Biochemist: A leucine near the target's C-terminus lies against the first and third helices of our 63-residue minibinder. The target is a bacterial DUF2241 domain-containing protein.

Target sequence: MEAAFMPGITDLQTLLETLQPVLDDHDYVFVSRPGKRMADAMDLPALAAMEEPEGLTLVVKKEDADTAGIEYESIFRMITLRVHSSLEAVGLTATIATALAEQGISANVIAGFYHDHIFVPSVRAHDAIGVLENVKSLSTQLRAD

Starting binder: NSYKKLLKMFKEAIKTTKNKKYKEEGEKLYKEFEEAEKKGDSVGAEDVLIEMFILLIRIKLSN

Co-folded model of the target and the binder:
Amino acid sequence: MEAAFMPGITDLQTLLETLQPVLDDHDYVFVSRPGKRMADAMDLPALAAMEEPEGLTLVVKKEDADTAGIEYESIFRMITLRVHSSLEAVGLTATIATALAEQGISANVIAGFYHDHIFVPSVRAHDAIGVLENVKSLSTQLRAD
Amino acid sequence: NSYKKLLKMFKEAIKTTKNKKYKEEGEKLYKEFEEAEKKGDSVGAEDVLIEMFILLIRIKLSN
Repeated sequence: MEAAFMPGITDLQTLLETLQPVLDDHDYVFVSRPGKRMADAMDLPALAAMEEPEGLTLVVKKEDADTAGIEYESIFRMITLRVHSSLEAVGLTATIATALAEQGISANVIAGFYHDHIFVPSVRAHDAIGVLENVKSLSTQLRAD
Repeated sequence: NSYKKLLKMFKEAIKTTKNKKYKEEGEKLYKEFEEAEKKGDSVGAEDVLIEMFILLIRIKLSN
């Protein structure tokens, strides 16, 4: 009873200490298919899909978008966090997004069932890996005695 | 217990940061944490600790 029971900060520190960011080899783009619904996603090999009022949003490899003649604006690289994270984990996404933003790197996060996937501008991908490794290092410092 | 080191590093970081906004935010968060602890509000105190951790990351990366 002497110490407050604060499992949320401990869980966050553990997730950050065991962060295993892996840079995927492909370029990715976000595209919108106007008027399409989830059932229509089969026409393109998409990594992820989301229905929006404007149409079906897809995350696809750049090469597949190019082959299909689908326009996009920005090119991203995907960083997967190999550590398993709870969809209910407090502060993980906020910490990562904030750390990247501090270095001027925009991030789009897709929370999978097992892993978080972070999409960053392709030209900033290696900088983003460095930022995530720094966050991991800082988390270790806060736990080490 | 694990948050004692976080608090110590946080206090030092807000004391030495050259970023005026981060210093101001940090002082506010520290007061909020003290008030939550004084009330015995462990859930509120943990929420503030998470915010303090995030700010500490920002301060460390801003250098």

Structural biologist: Every structure and binding outcome here is computed, not measured.

Biochemist: Binder Y22 hydrogen-bonds to target E102, A45 grazes target M6, and F53 nestles among target I9, L12, L16 and that leucine, L142. With Y22H, A45N and F53D, what happens to binding?

Structural biologist: Predicted binding decreases, and no reliable pose emerges. Putting a carboxylate among hydrophobic side chains is a likely cause, though the replacements can't be separated. The starting design remains the incumbent, our best so far.

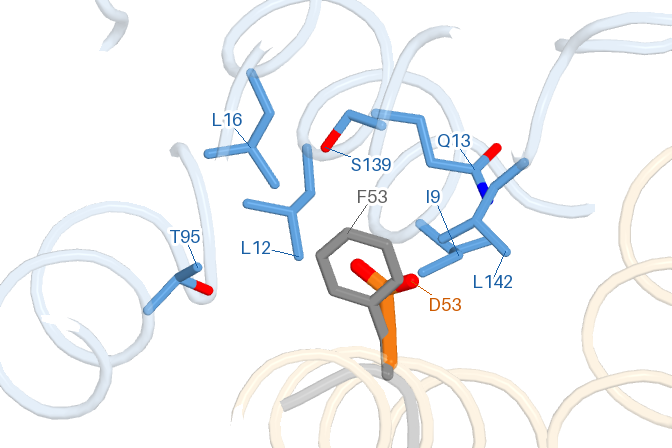
F53D near target I9, L12, L16 and L142, with the old side chain gray, the new one orange and target residues blue. Throughout, dashed lines are the polar contacts of just the one model drawn; the text follows the consensus of the predictions, so the two can differ.

Biochemist: Binder E46 lies along target M6, P7 and G8, hydrogen-bonding to the backbone of G8 and I9. What is expected from E46D?

Structural biologist: Probably unchanged binding, so the incumbent stays. Aspartate keeps the G8 contact and the bond to I9, suggesting that a shorter acid can do the job.

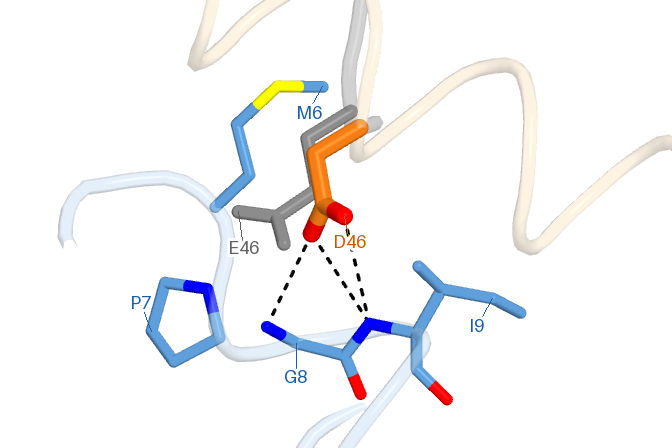
E46D beside target M6, P7, G8 and I9.

Biochemist: Binder K5 touches target L142 and bonds to the backbone of Q141 and A144. Binder L61 meets target A99 and makes a backbone hydrogen bond with Q103. Would K5L, E46P and L61V hurt?

Structural biologist: Yes, they're predicted to hurt, and the placement becomes uncertain. Neither leucine nor proline can make the side-chain hydrogen bonds of the residue it replaces, which may contribute.

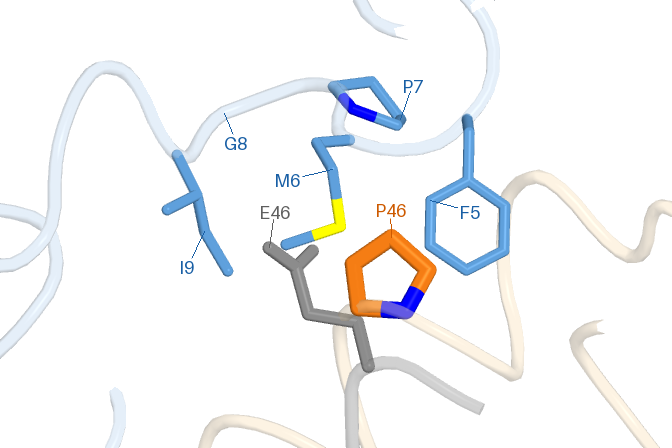
E46P with target F5 through I9.

Biochemist: Binder L6, like F53, rests against target I9 and L142. Do L6W, F53K and L61Y improve affinity?

Structural biologist: No, predicted affinity drops sharply, with no dependable pose. Lysine would bring charge into the hydrophobic patch, and the new aromatic rings might crowd their neighbors.

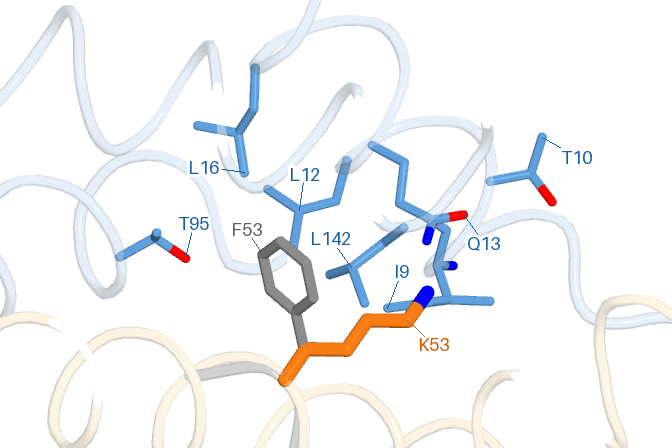
F53K laid onto the earlier design's pose, near target I9, L12, L16 and L142.

Biochemist: Binder N1 only brushes target A3. What's the likely effect of N1S?

Structural biologist: Likely no real change. Serine finds no steady partner, and binder K5 loses its bond to target A144 at little apparent cost.

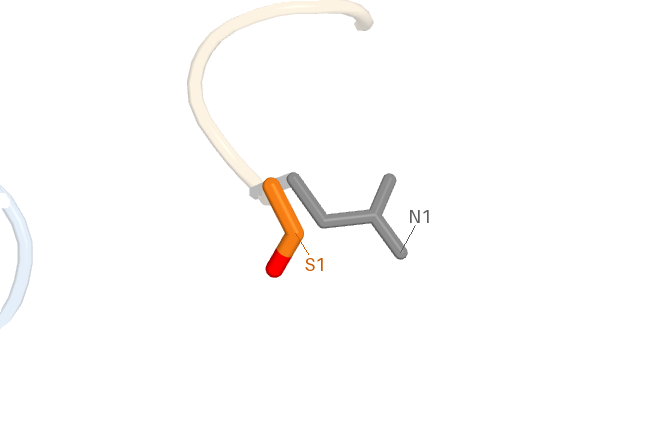
N1S, with no target residue close enough to draw.

Biochemist: Suppose E46V alone replaces the acid that bonds to target G8 and I9. What happens?

Structural biologist: Predicted binding decreases, and the variant can't be placed reliably. Since aspartate is tolerated, I infer that this stretch of target backbone favors a hydrogen-bond acceptor, which valine's side chain lacks.

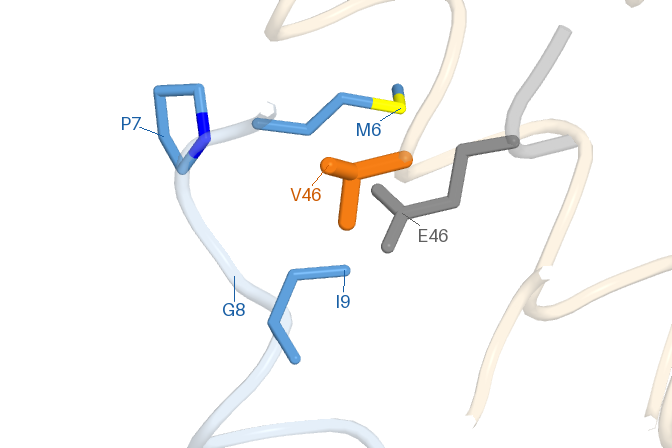
E46V near target M6, P7, G8 and I9.

Biochemist: Binder R58 leans on target T98 and forms a salt bridge with E102. What should I expect from E46Q, F53I and R58V?

Structural biologist: Probably greatly diminished binding, without a trustworthy pose. The acid, the aromatic ring and the salt bridge disappear together, so none can take the blame alone.

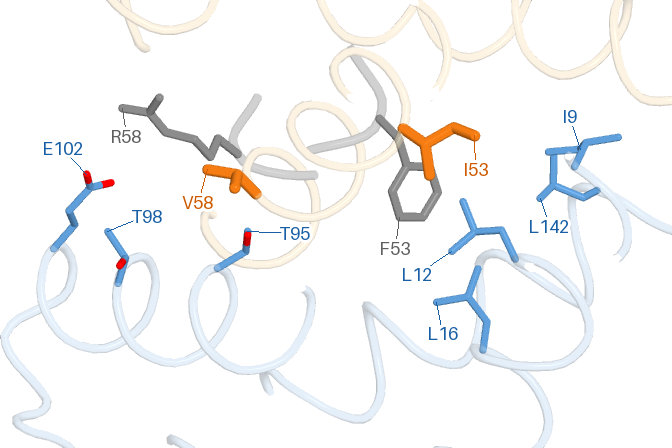
F53I and R58V with target I9, L12, L16, T98, E102 and L142.

Biochemist: Binder K60 lies against target L138. Would K60M hurt?

Structural biologist: Yes, it's predicted to. Methionine seems a natural partner for leucine, but there is no convincing pose, and the contacts don't explain the loss.

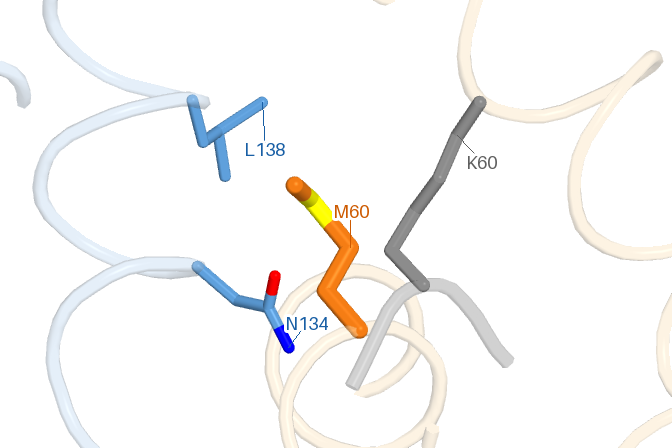
K60M beside target N134 and L138.

Biochemist: Binder E37, in the second helix, hardly reaches target M6. Does E37I improve affinity?

Structural biologist: No, predicted affinity is steady. Isoleucine also just skims M6, so the position seems peripheral.

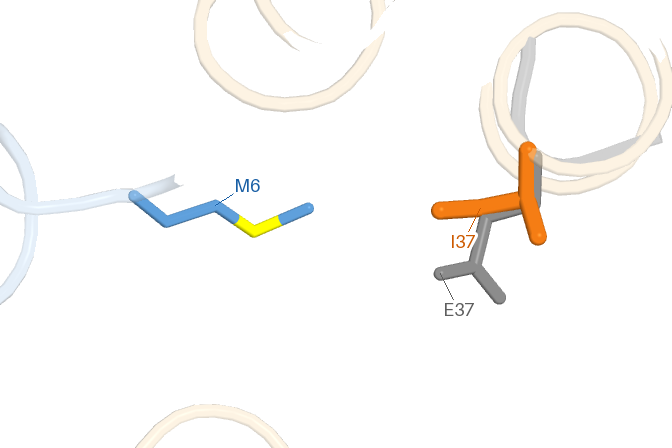
E37I near target M6.

Biochemist: Binder Y22 and R58 both engage target E102, while L61 touches target A99. What's the likely effect of Y22R, R58E and L61Y?

Structural biologist: Likely a loss in binding, with the pose unresolved. R58E would set one acid against another, and the new arginine may not compensate, but this variant doesn't isolate that effect.

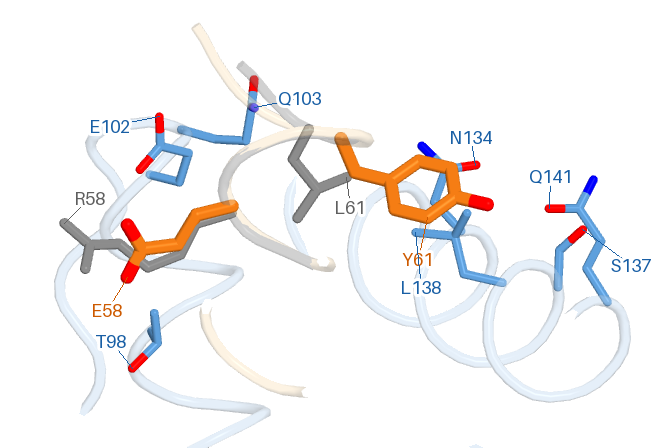
L61Y and R58E laid onto the earlier design's pose, near target T98, E102, Q103, N134 and L138.

Biochemist: Binder I57 contacts target L138, one helical turn from L61. If E46D, I57V and L61M go in together, what happens?

Structural biologist: Predicted binding increases, and all three carry forward in a new incumbent. D46 bonds to the backbone of target G8 and I9, and V57 meets target T95 and A99. M61 keeps the leucine's contacts and adds target E102, N134 and V135, perhaps because its flexible chain reaches farther. E46D alone changes little, which points toward the other two or the combination.

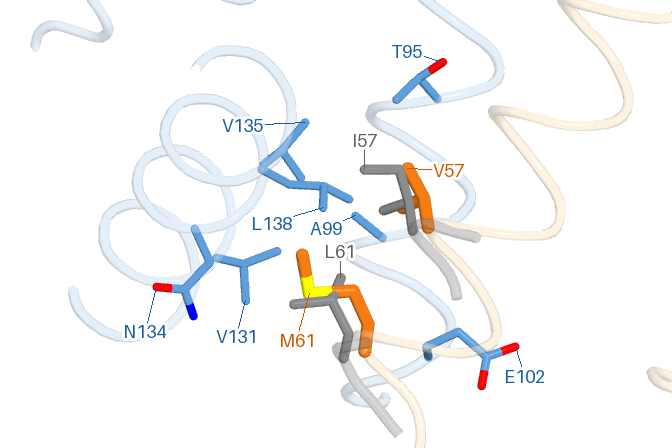
L61M and I57V among target T95, A99, E102, N134, V135 and L138.

Biochemist: Binder S2 makes only glancing contact with target T10. What is the expected outcome of S2V?

Structural biologist: Probably much improved binding, and this variant becomes the incumbent. Valine settles against target Q13 and L142, while binder M9 gains target Q141 and binder F53 gains target L138. Its nonpolar branches plausibly extend the hydrophobic cover around L142.

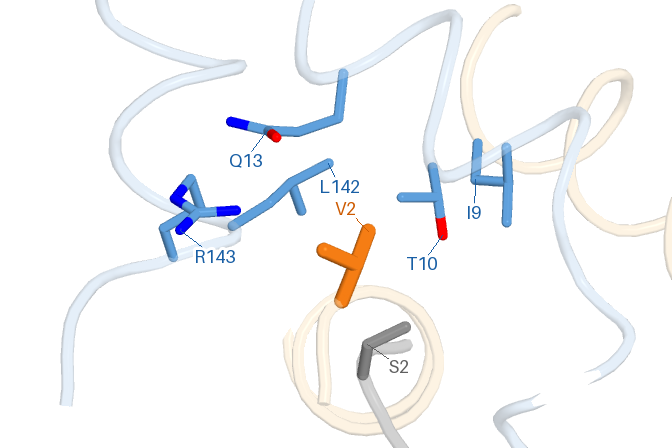
S2V with target I9, T10, Q13 and L142.

Biochemist: Binder K5 now touches target L142 and bonds to the backbone of A144. Would K5R hurt?

Structural biologist: No, likely no real effect, so lysine stays. Arginine contacts L142 and A144 and bonds to the backbone of target Q141, apparently an even exchange between long hydrogen-bond donors.

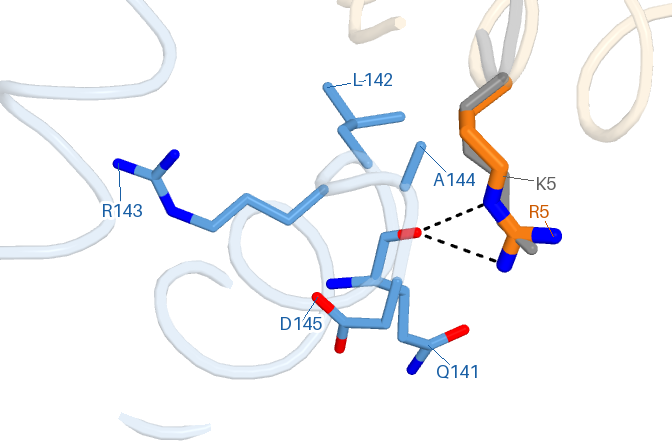
K5R alongside target Q141 through D145.

Biochemist: In this incumbent, binder N1 grazes target L142. Does N1S improve affinity here?

Structural biologist: No, computed affinity holds steady, and N1 stays. Serine only brushes target L142 and A144. Binder K5 gains a bond to the backbone of target R143 and a salt bridge with D145, without evident benefit.

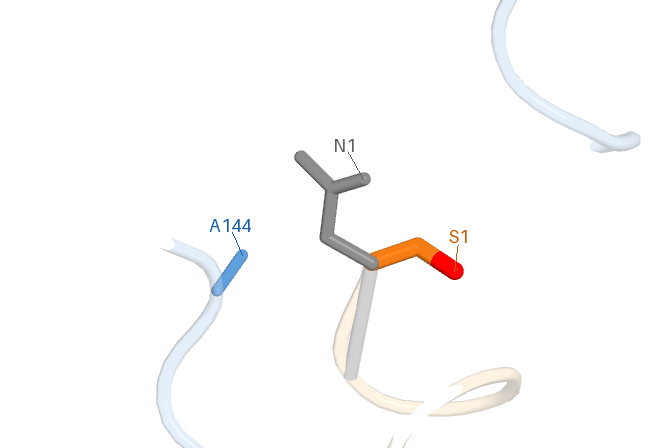
N1S near target A144.

Biochemist: Binder F10 has no steady target contact, D46 bonds to target G8 and I9, and R58 rests on target T98 and E102. What's the likely effect of F10L, D46E and R58K?

Structural biologist: Likely a large loss in binding. The pose shifts: E46 merely skims target T10 and D11, K58 moves to target T95, and binder Y22 loses its bond to E102. Glutamate fits in the starting design, so I suspect the lost arginine or altered packing within the binder, though neither is isolated.

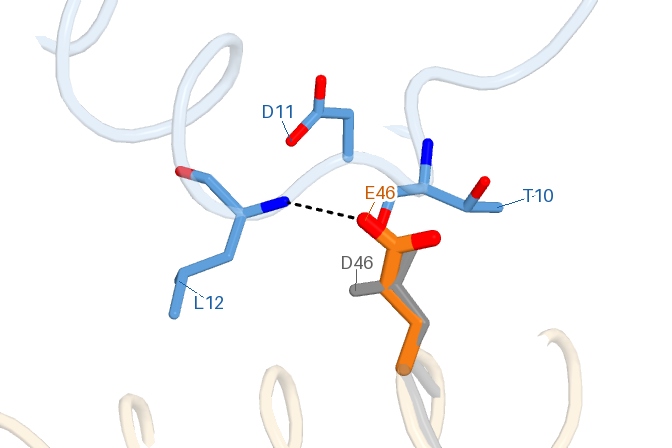
D46E with the old binder laid onto the new pose, near target T10, D11 and L12.

Biochemist: Binder L49 covers target M6 and I9. What happens with L49A?

Structural biologist: Predicted binding decreases. Alanine scarcely reaches I9, binder V2 loses target Q13 and L142, and binder Y3 trades M6 for I9. Leucine's bulk probably both fills this spot and helps position the first helix.

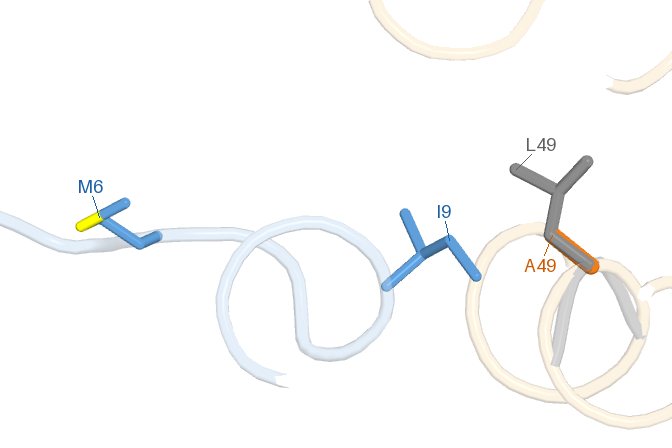
L49A beside target M6 and I9.

Biochemist: Binder K5 holds target L142 and A144, whereas F10 and E37 make little or no target contact. What is expected from K5Q, F10L and E37M?

Structural biologist: Probably far weaker binding, with no reliable pose. Both variants containing F10L fare badly, hinting that F10 supports the binder's fold, but each carries other replacements.

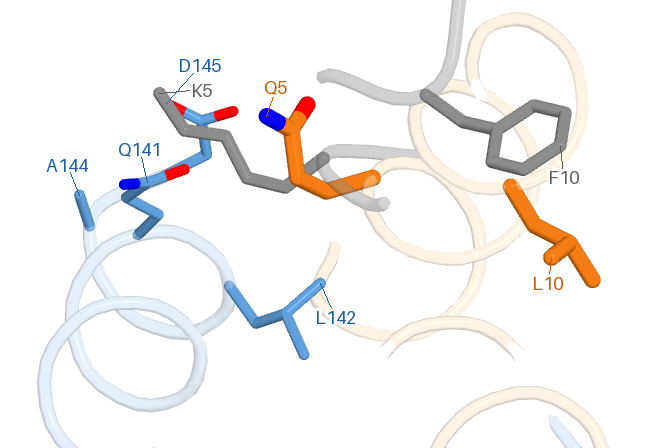
K5Q and F10L with target Q141, L142, A144 and D145.

Biochemist: Binder L56 and K60 both touch target L138, and M61 spans target A99, E102, N134 and V135. Would L56V, K60I and M61Q hurt?

Structural biologist: Yes, they're predicted to hurt badly. V56 and I60 still reach L138, but Q61 contacts only target V131, and binder F53 loses target I9. Polar glutamine may suit methionine's niche poorly. Losing K60 could also matter, given K60M.

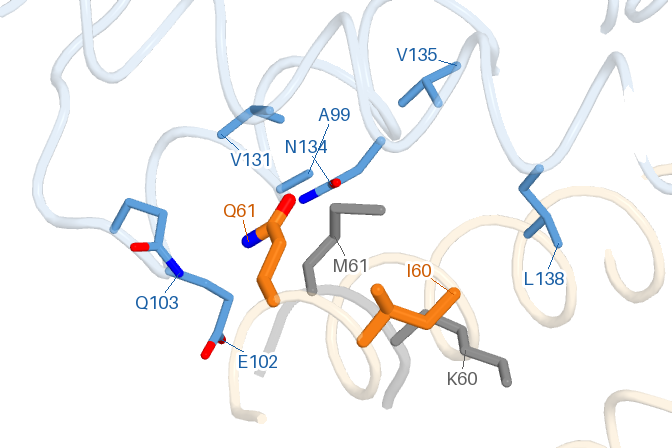
M61Q and K60I near target A99, E102, V131, N134, V135 and L138.

Biochemist: Which design comes out best overall?

Structural biologist: The one carrying S2V, E46D, I57V and L61M. It is predicted to bind far better than the start, with a confidently modelled interface.

Its sequence: NVYKKLLKMFKEAIKTTKNKKYKEEGEKLYKEFEEAEKKGDSVGADDVLIEMFILLVRIKMSN

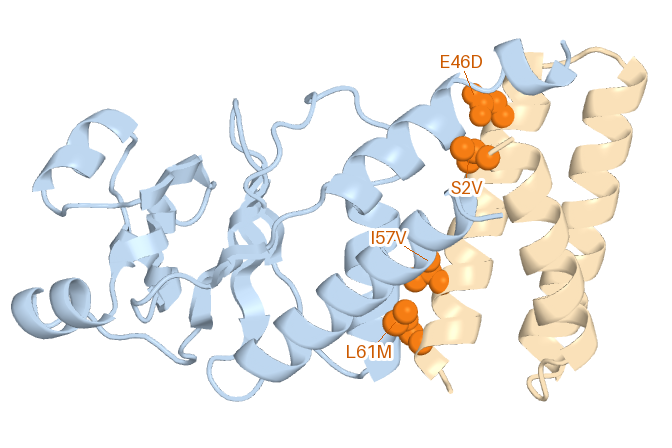
The whole final complex, target pale blue and binder pale orange, with side chains that differ from the start as orange spheres.

Biochemist: So what does this target want from a binder?

Structural biologist: The predictions favor a hydrophobic center, with binder F53 against target I9, L12, L16, L138 and L142, and a full-sized leucine at 49 over target M6 and I9. They strongly favor valine over serine at 2, joining binder L6 and M9 around target L142.

Around that center, they favor an acid at binder position 46 for the backbone of target G8 and I9, lysine or arginine at 5 for the target's tail, and lysine at 60. Support for V57 and M61 near target A99, and for Y22 and R58 facing target E102, comes only from combined replacements.

They argue against valine at 46, alanine at 49 and methionine at 60. Less certainly, they also disfavor charge at 53, an acid at 58, glutamine at 61 and disturbing binder F10.